Engineer: How does a small helical binder hold a patch where hydrophobic side chains and exposed backbone sit among lysine and arginine? That is the problem posed by this SCP2 sterol-binding domain-containing protein from a Candidatus Lokiarchaeota archaeon.

The target sequence is MVEKRLVNKLKEIINKGANSANPDDILKIFEFYRQISEEVDYLKQDLNEEEMDCQIVFEDIDRKFWLKASKGEFEYGEGTIENPHFTITTSKDVGMGLFLGEIDANIISALGKMKVKGKFINLRAFQEYYEDAIEEFKKRYYK

The starting binder is NELPTDDLSDFSSIEEVEKAEQKMLDMVVEELKEAGKDSPEEIEEHKEEVREMFDIVRARVLNR

In silico complex, binder last:
Amino acid sequence: MVEKRLVNKLKEIINKGANSANPDDILKIFEFYRQISEEVDYLKQDLNEEEMDCQIVFEDIDRKFWLKASKGEFEYGEGTIENPHFTITTSKDVGMGLFLGEIDANIISALGKMKVKGKFINLRAFQEYYEDAIEEFKKRYYK
Amino acid sequence: NELPTDDLSDFSSIEEVEKAEQKMLDMVVEELKEAGKDSPEEIEEHKEEVREMFDIVRARVLNR
């Protein structure tokens, strides 16, 4: 069960939009991914089957975040990790829009607004994972 | 093994875009084979996503 305070906070972030979101809000989005994966079997299965360890760089504000989404677990924090499966580099607003499901990763990469280093199949698995997590949120809490 | 997706904003011609697109299509197929996820359906799904992305890249270069 995703915590009620987190649901309310995520609704607030989504309603304000990526451009108004505080960069620290990414940690709340990642906590939502962690909690919803405990409740939704196919999201938990993605954590068991895929290698989705990601370094996130918001280059315009010089802040870095990370997540480890592999081996059946989801962990996250601020800072750097060694040996991520891929690295995503964006501005803060573009990156927040990505993780809130406002914009498509392929489109923003093609527009030159996101740089990716790592294997495409790992990135695509992660993209599907978080897009599905946001869709599950909308299904469960935006009835 | 450097991937062509690091920066898709620096193309100066359609010929450069087409070469990058083909390299990425080939690399994605190779990644799928290494992971054991290389059914014809999986390969075509990933290739279609690459093509869709490069359609946008081509449009950007043509509009410069």
């Amino acid at each position: 069960m995703v915590e009620k305070r987190l649901v309310n906070k995520l609704k607030e972030i989504i309603n304000k939009g990526a451009n108004s979101a505080n960069p620290d809000d990414i940690l709340k989005i990642f906590e939502f991914y962690r909690q919803i994966s405990e409740e939704v079997d196919y999201l938990k299965q993605d954590l068991n089957e895929e290698e989705m360890d990601c370094q996130i760089v918001f280059e315009d504000i010089d802040r870095k975040f990370w997540l480890k989404a592999s081996k059946g677990e989801f962990e996250y924090g601020e800072g750097t990790i060694e040996n991520p499966h891929f690295t995503i580099t964006t501005s803060k607003d573009v990156g927040m829009g990505l993780f809130l499901g406002e914009i498509d990763a392929n489109i923003i990469s093609a527009l030159g607004k996101m740089k990716v280093k790592g294997k495409f199949i790992n990135l695509r698995a992660f993209q599907e994972y978080y897009e599905d997590a946001i869709e599950e949120f909308k299904k469960r809490y935006y009835k | 093994n450097e991937l062509p997706t690091d920066d898709l904003s620096d193309f100066s011609s359609i010929e450069e875009v087409e070469k990058a697109e083909q390299k990425m299509l080939d690399m994605v197929v190779e990644e799928l084979k290494e992971a054991g996820k290389d059914s014809p359906e999986e390969i075509e799904e990933h290739k279609e996503e690459v093509r869709e992305m490069f359609d946008i890249v081509r449009a950007r270069v043509l509009n410069r």

Analyst: The binder's N-terminal loop and first helix meet the target around F120, while its second helix runs past R124, A110 and L111. Every structure and binding outcome here is a prediction, with no measurement behind it.

Engineer: Take L8→H/E45→D. Binder L8, in the loop, grazes target S109 and A110, and E45, in helix 2, grazes R124.

Analyst: Predicted affinity falls sharply, and the model finds no reliable placement. Such light contacts don't explain the loss, so the starting design remains the baseline.

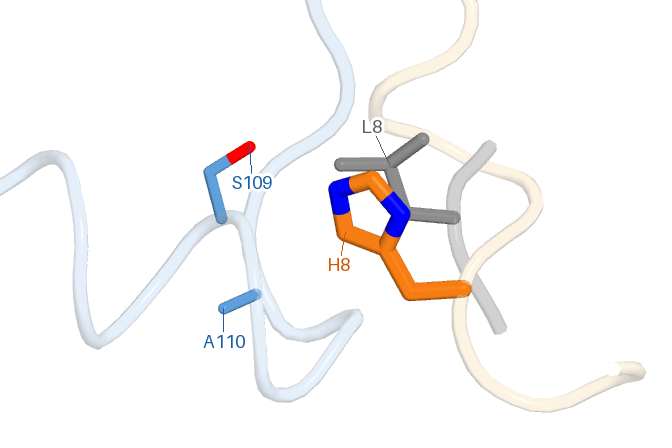
L8→H near target S109 and A110, with the old side chain gray, the new one orange and target residues blue. Only one of the repeated predictions is pictured each time, with dashes for its possible hydrogen bonds; the discussion ignores those that don't recur across predictions.

Engineer: What about E31→D? This helix 1 glutamate lies against target K119, F120 and I121, hydrogen bonding to the backbone of F120 and I121.

Analyst: Predicted binding is reduced. D31 keeps only its hold on F120, and binder L3, M24 and L32 lose contacts too. Aspartate is a methylene shorter and may engage this loop less comfortably.

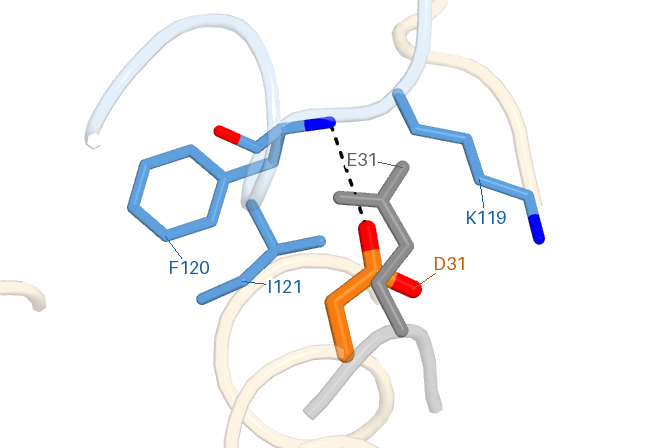
E31→D beside target K119, F120 and I121.

Engineer: And E31→N, at those same contacts?

Analyst: That mutant is far less likely to bind, by the model, and has no dependable pose. Asparagine is both shorter and uncharged, which may make it a poor partner for that backbone.

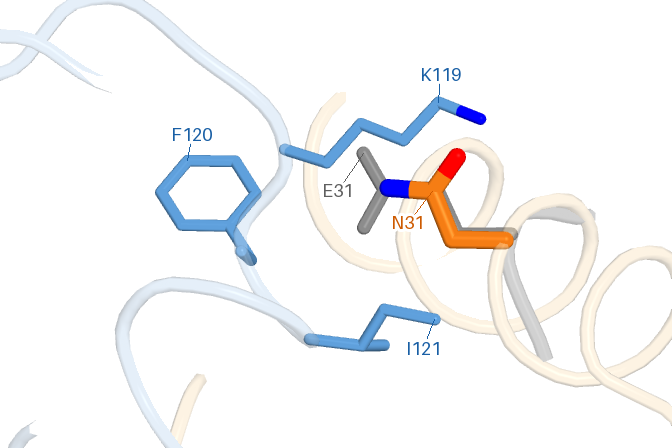
E31→N laid onto the earlier pose, with target K119, F120 and I121.

Engineer: Consider T5→F/H46→N. Loop residue T5 has no stable contact. H46, in helix 2, touches target I121 and R124 and hydrogen bonds to R124.

Analyst: Predicted binding is improved, and this becomes the baseline. F5 settles against target V116, K119 and F120, while N46 keeps the hydrogen bond and now touches F120. The added aromatic surface plausibly helps, but neither change is isolated.

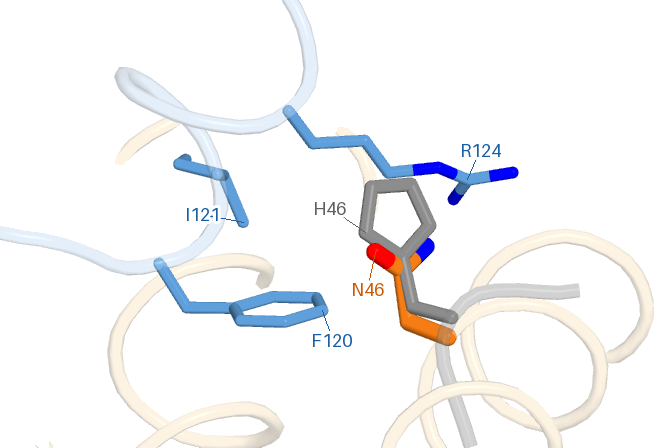
H46→N with target F120, I121 and R124.

Engineer: How about D6→T/E31→H/E49→S? D6 pairs its backbone with target V116, and E31 holds the F120 loop. E49, in helix 2, hydrogen bonds to N106 and forms a salt bridge with R124.

Analyst: Together they are expected to reduce affinity greatly, with no convincing pose. Removing acidic groups beside a basic patch is a possible cause, though I can't apportion it.

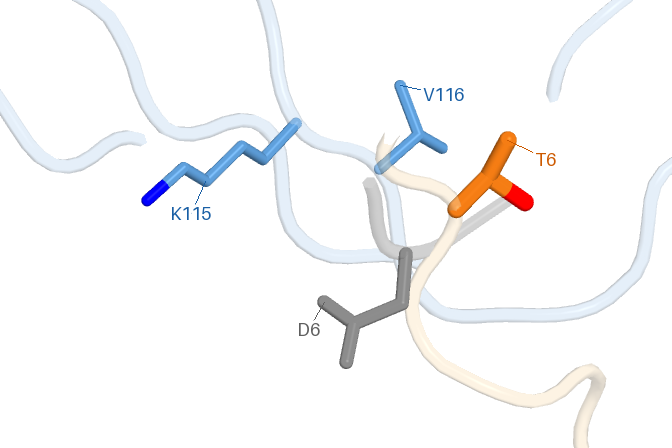
D6→T near target K115 and V116.

Engineer: R60, late in helix 2, hydrogen bonds to the backbone of target A110 and rests against L111. What does R60→G do?

Analyst: Predicted binding is essentially unchanged. G60 makes no stable contact and binder I56 leaves L111, while L8 picks up S109. The arginine appears dispensable in this baseline, which stays.

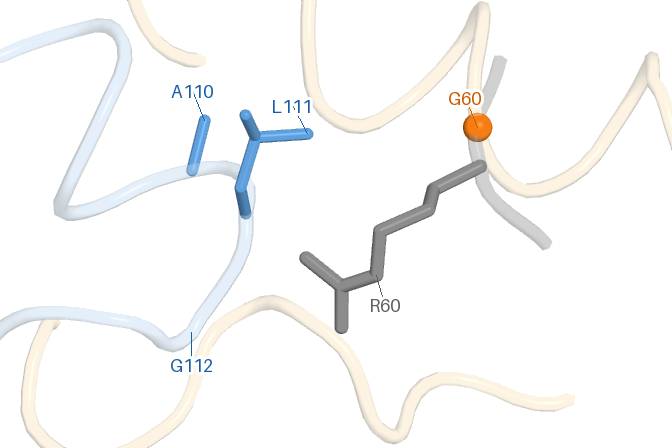
R60→G with target A110, L111 and G112.

Engineer: And R60→I in place of that arginine?

Analyst: Predicted affinity holds level. I60 trades the hydrogen bond for nonpolar contact with A110 and L111, and binder I56 shifts from L111 to N106. Gains and losses may cancel.

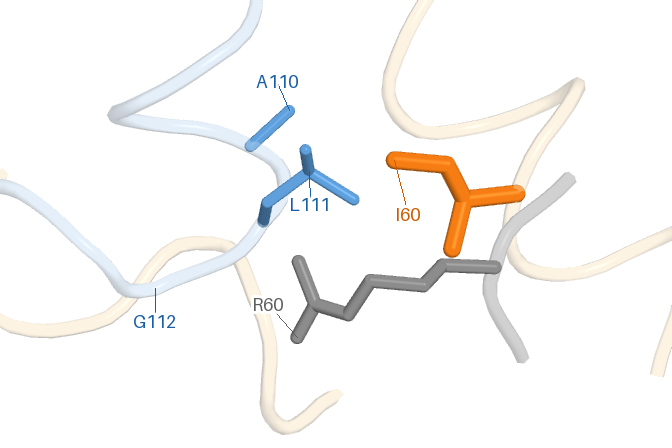
R60→I with target A110, L111 and G112.

Engineer: Take S9→H/I56→F. S9 brushes target G112 from the loop, and I56, in helix 2, nestles against I107, A110 and L111.

Analyst: The pair is less likely to bind, by the model. H9 contacts G112 more fully, and F56 gains N106 but loses L111. A flat ring may fit this patch less well than isoleucine, although H9 could contribute.

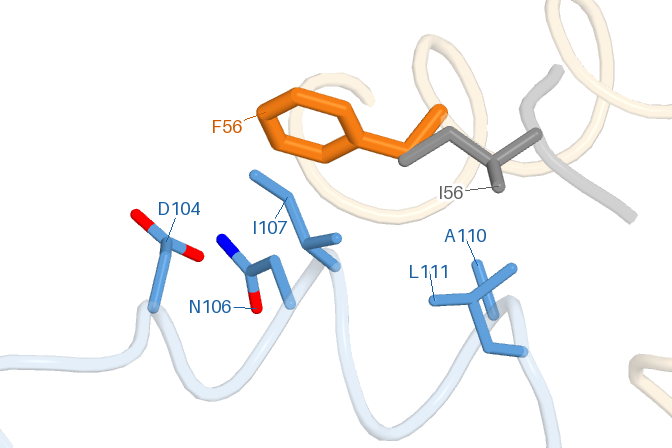
I56→F with target D104, N106, I107, A110 and L111.

Engineer: What of F5→V/R60→L? F5 covers target V116, K119 and F120, and R60 holds A110 and L111.

Analyst: Predicted affinity stays about the same, so the baseline stands. V5 has no lasting contact, but binder L3 moves onto V116 and F120, perhaps compensating. L60 lies against A110 and L111.

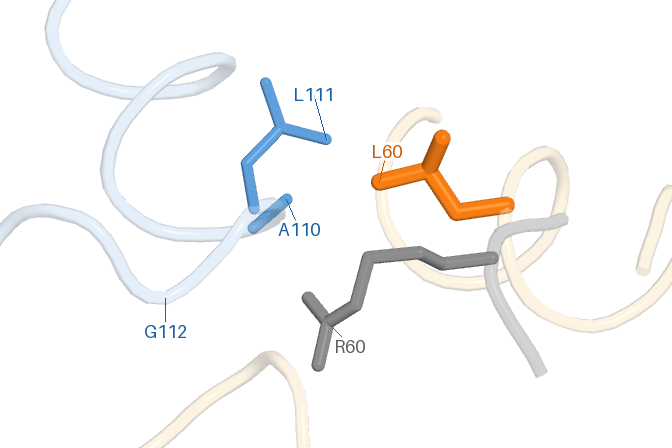
R60→L with target A110, L111 and G112.

Engineer: Suppose E31→S, replacing the glutamate that contacts K119 and the backbone of F120 and I121.

Analyst: Predicted affinity rises, giving a new baseline. S31 touches only F120, and binder E34 loses its salt bridge to K119. However, N1 and L3 gain backbone hydrogen bonds to target F120 and G118, respectively. Serine may leave room for the N-terminus to supply the pairing, where aspartate and asparagine could be too short to replace glutamate yet too large to make way.

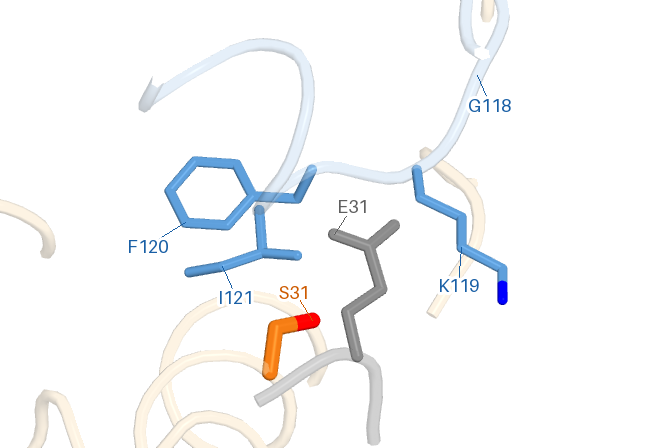
E31→S with target G118, K119, F120 and I121.

Engineer: E52, in helix 2, has no persistent target contact. What happens with E52→K?

Analyst: Predicted binding is severely reduced, and the pose becomes uncertain. No lost contact explains it. Reversing a charge might disturb the binder's helices or weaken attraction to the basic site.

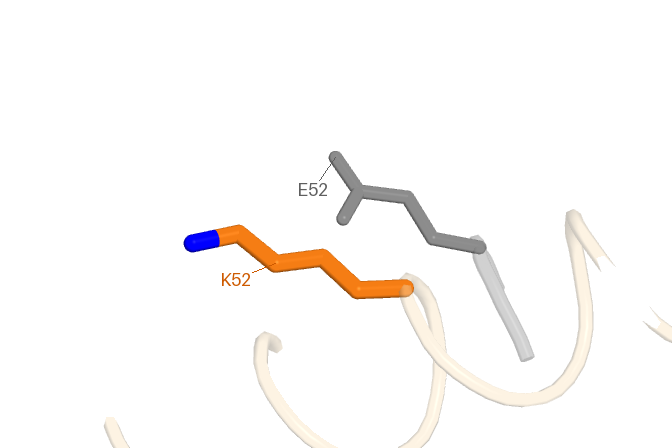
E52→K, with no target residue close enough to draw.

Engineer: Consider L3→F/F11→A/S31→E. L3 touches target V116, F120 and L123 and pairs its backbone with G118. Loop residue F11 has no stable contact, and S31 touches F120.

Analyst: This combination is expected to enhance affinity and becomes the baseline. F3 occupies the same hydrophobic patch, E31 regains its backbone hydrogen bonds, and A11 stays clear of the target. Binder F5 now meets S109 and A110, while N1 loses its pairing with F120. A larger side chain at position 3 may fill the patch better, but the credit belongs to the set.

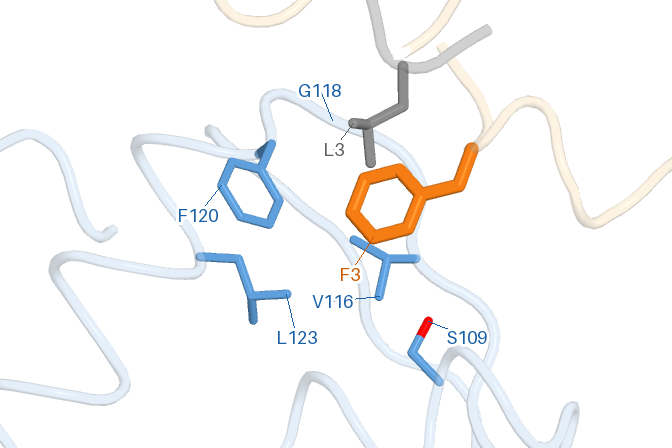
L3→F with target S109, V116, G118, F120 and L123, the old binder laid onto the new pose.

Engineer: What about S9→A/E48→A? Neither S9 in the loop nor E48 in helix 2 steadily touches the target.

Analyst: Predicted binding hardly moves, and the baseline is kept. Neither alanine makes a stable contact, consistent with positions outside the interface.

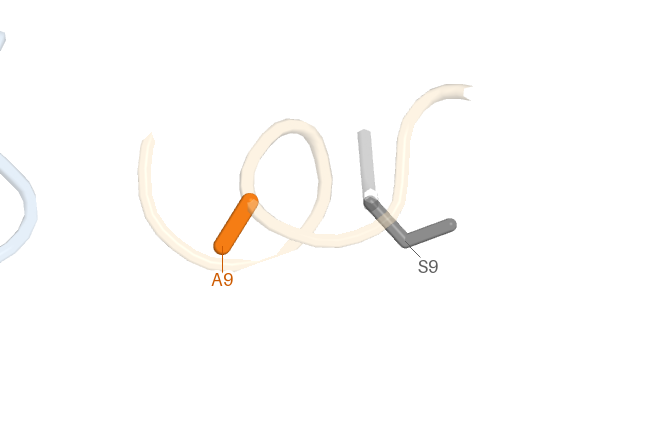
S9→A, with no target residue near enough to show.

Engineer: Take N1→E/E45→D/R60→Y. N1 pairs its backbone with target G118, E45 now forms a salt bridge with R124, and R60 holds A110 and L111.

Analyst: Predicted affinity drops steeply. E1 keeps the pairing, but D45 loses R124, and Y60 touches I107 and L111 without the hydrogen bond to A110. Binder K37 also loses its salt bridge to target E50. Lost polar contacts may be responsible, though no single change is isolated.

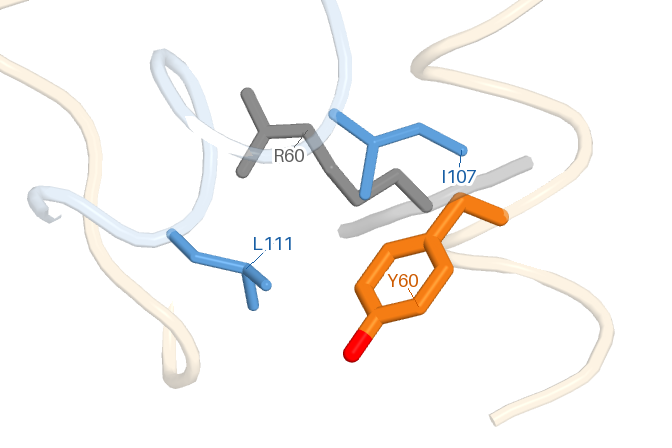
R60→Y with target I107 and L111, the old binder laid onto the new pose.

Engineer: And S39→T, at a loop position with no regular target contact?

Analyst: Predicted binding is effectively unchanged, as is the baseline. T39 also stays off the target, so its extra methyl probably matters little.

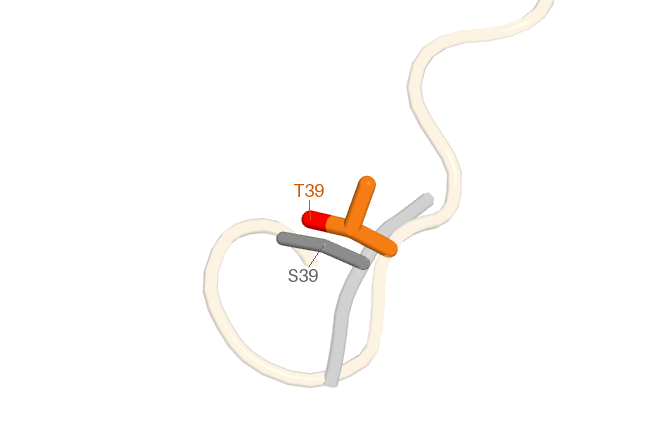
S39→T, with no target residue within drawing range.

Engineer: What does R60→I do in this baseline, where the arginine still bonds to A110 and touches L111?

Analyst: Here it is much less likely to bind, by the model. I60 again contacts both residues, but binder F5 loses A110, N46 loses F120, and E49 loses its hydrogen bond to N106. The same change was neutral earlier, so the arginine may matter more now that F5 sits beside A110.

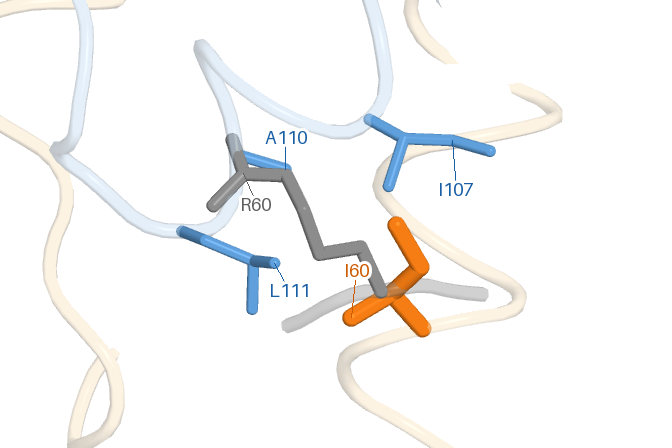
R60→I with target I107, A110 and L111, the old binder laid onto the new pose.

Engineer: Consider F5→L/E31→D/I56→W. F5 touches target S109 and A110, E31 holds the F120 loop, and I56 meets I107, A110 and L111.

Analyst: A large fall in affinity is predicted. L5 keeps its partners, but D31 loses the backbone hydrogen bonds and W56 retains only I107. Poor reach at 31 and excess bulk at 56 would fit the earlier mutants, though their shares are unknown.

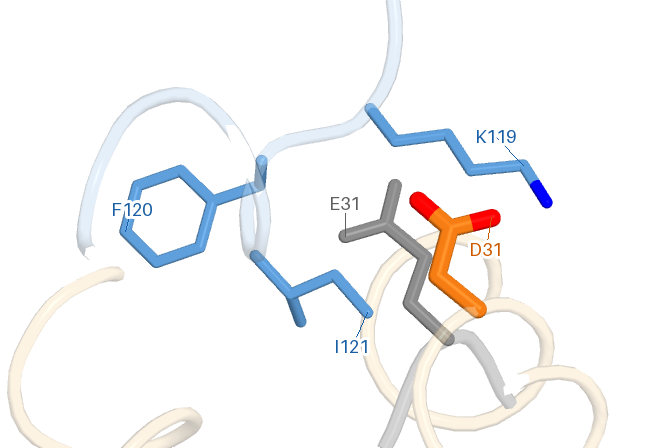
E31→D with target K119, F120 and I121.

Engineer: How about F3→A/N46→F? F3 lies against target V116, F120 and L123, and N46 against F120 and R124.

Analyst: Predicted binding is greatly reduced. A3 loses its contacts, while F46 adds I121 and binder E49 loses its hydrogen bond to N106. Emptying the hydrophobic patch is a likely cost, but crowding at 46 could also contribute.

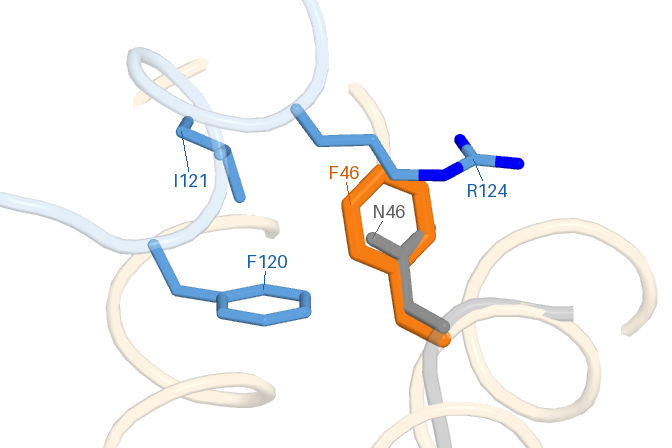
N46→F with target F120, I121 and R124.

Engineer: Which design comes out best overall?

Analyst: The one carrying L3→F/T5→F/F11→A/H46→N, with E31 restored. Its predicted binding is far better than the start's, and the model is confident in its interface.

Its sequence is NEFPFDDLSDASSIEEVEKAEQKMLDMVVEELKEAGKDSPEEIEENKEEVREMFDIVRARVLNR

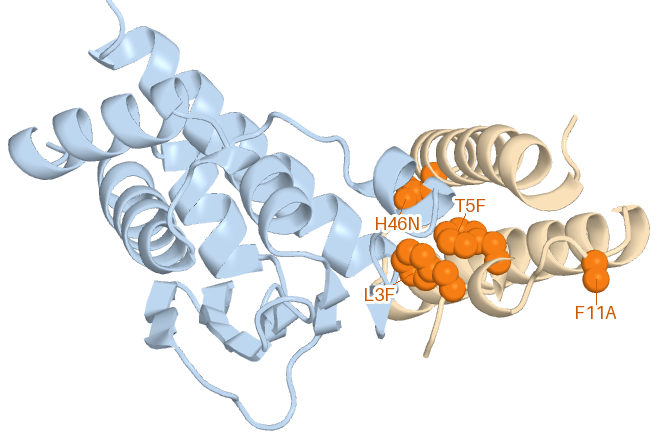
The final complex, with the target pale blue, the binder pale orange and side chains that differ from the start as orange spheres.

Engineer: So what does this target want from a binder?

Analyst: The predictions favor hydrophobic cover around target F120, from binder F3, M24, V28, V50 and M53, with F5 against S109 and A110. At 31 they favor glutamate reaching the backbone of F120 and I121, or serine with a rearranged N-terminus. The best design answers target R124 with acidic E42, E45 and E49 beside a compact N46, and K119 with E34. At the A110 and L111 end, it uses branched I56 and V57 plus the hydrogen bond from R60.

The predictions argue against aspartate or asparagine at 31, lysine at 52, and isoleucine at 60 in this final context. Large rings at 56, aspartate at 45, and alanine at 3 with phenylalanine at 46 also look unfavorable, though that evidence comes only from combined changes.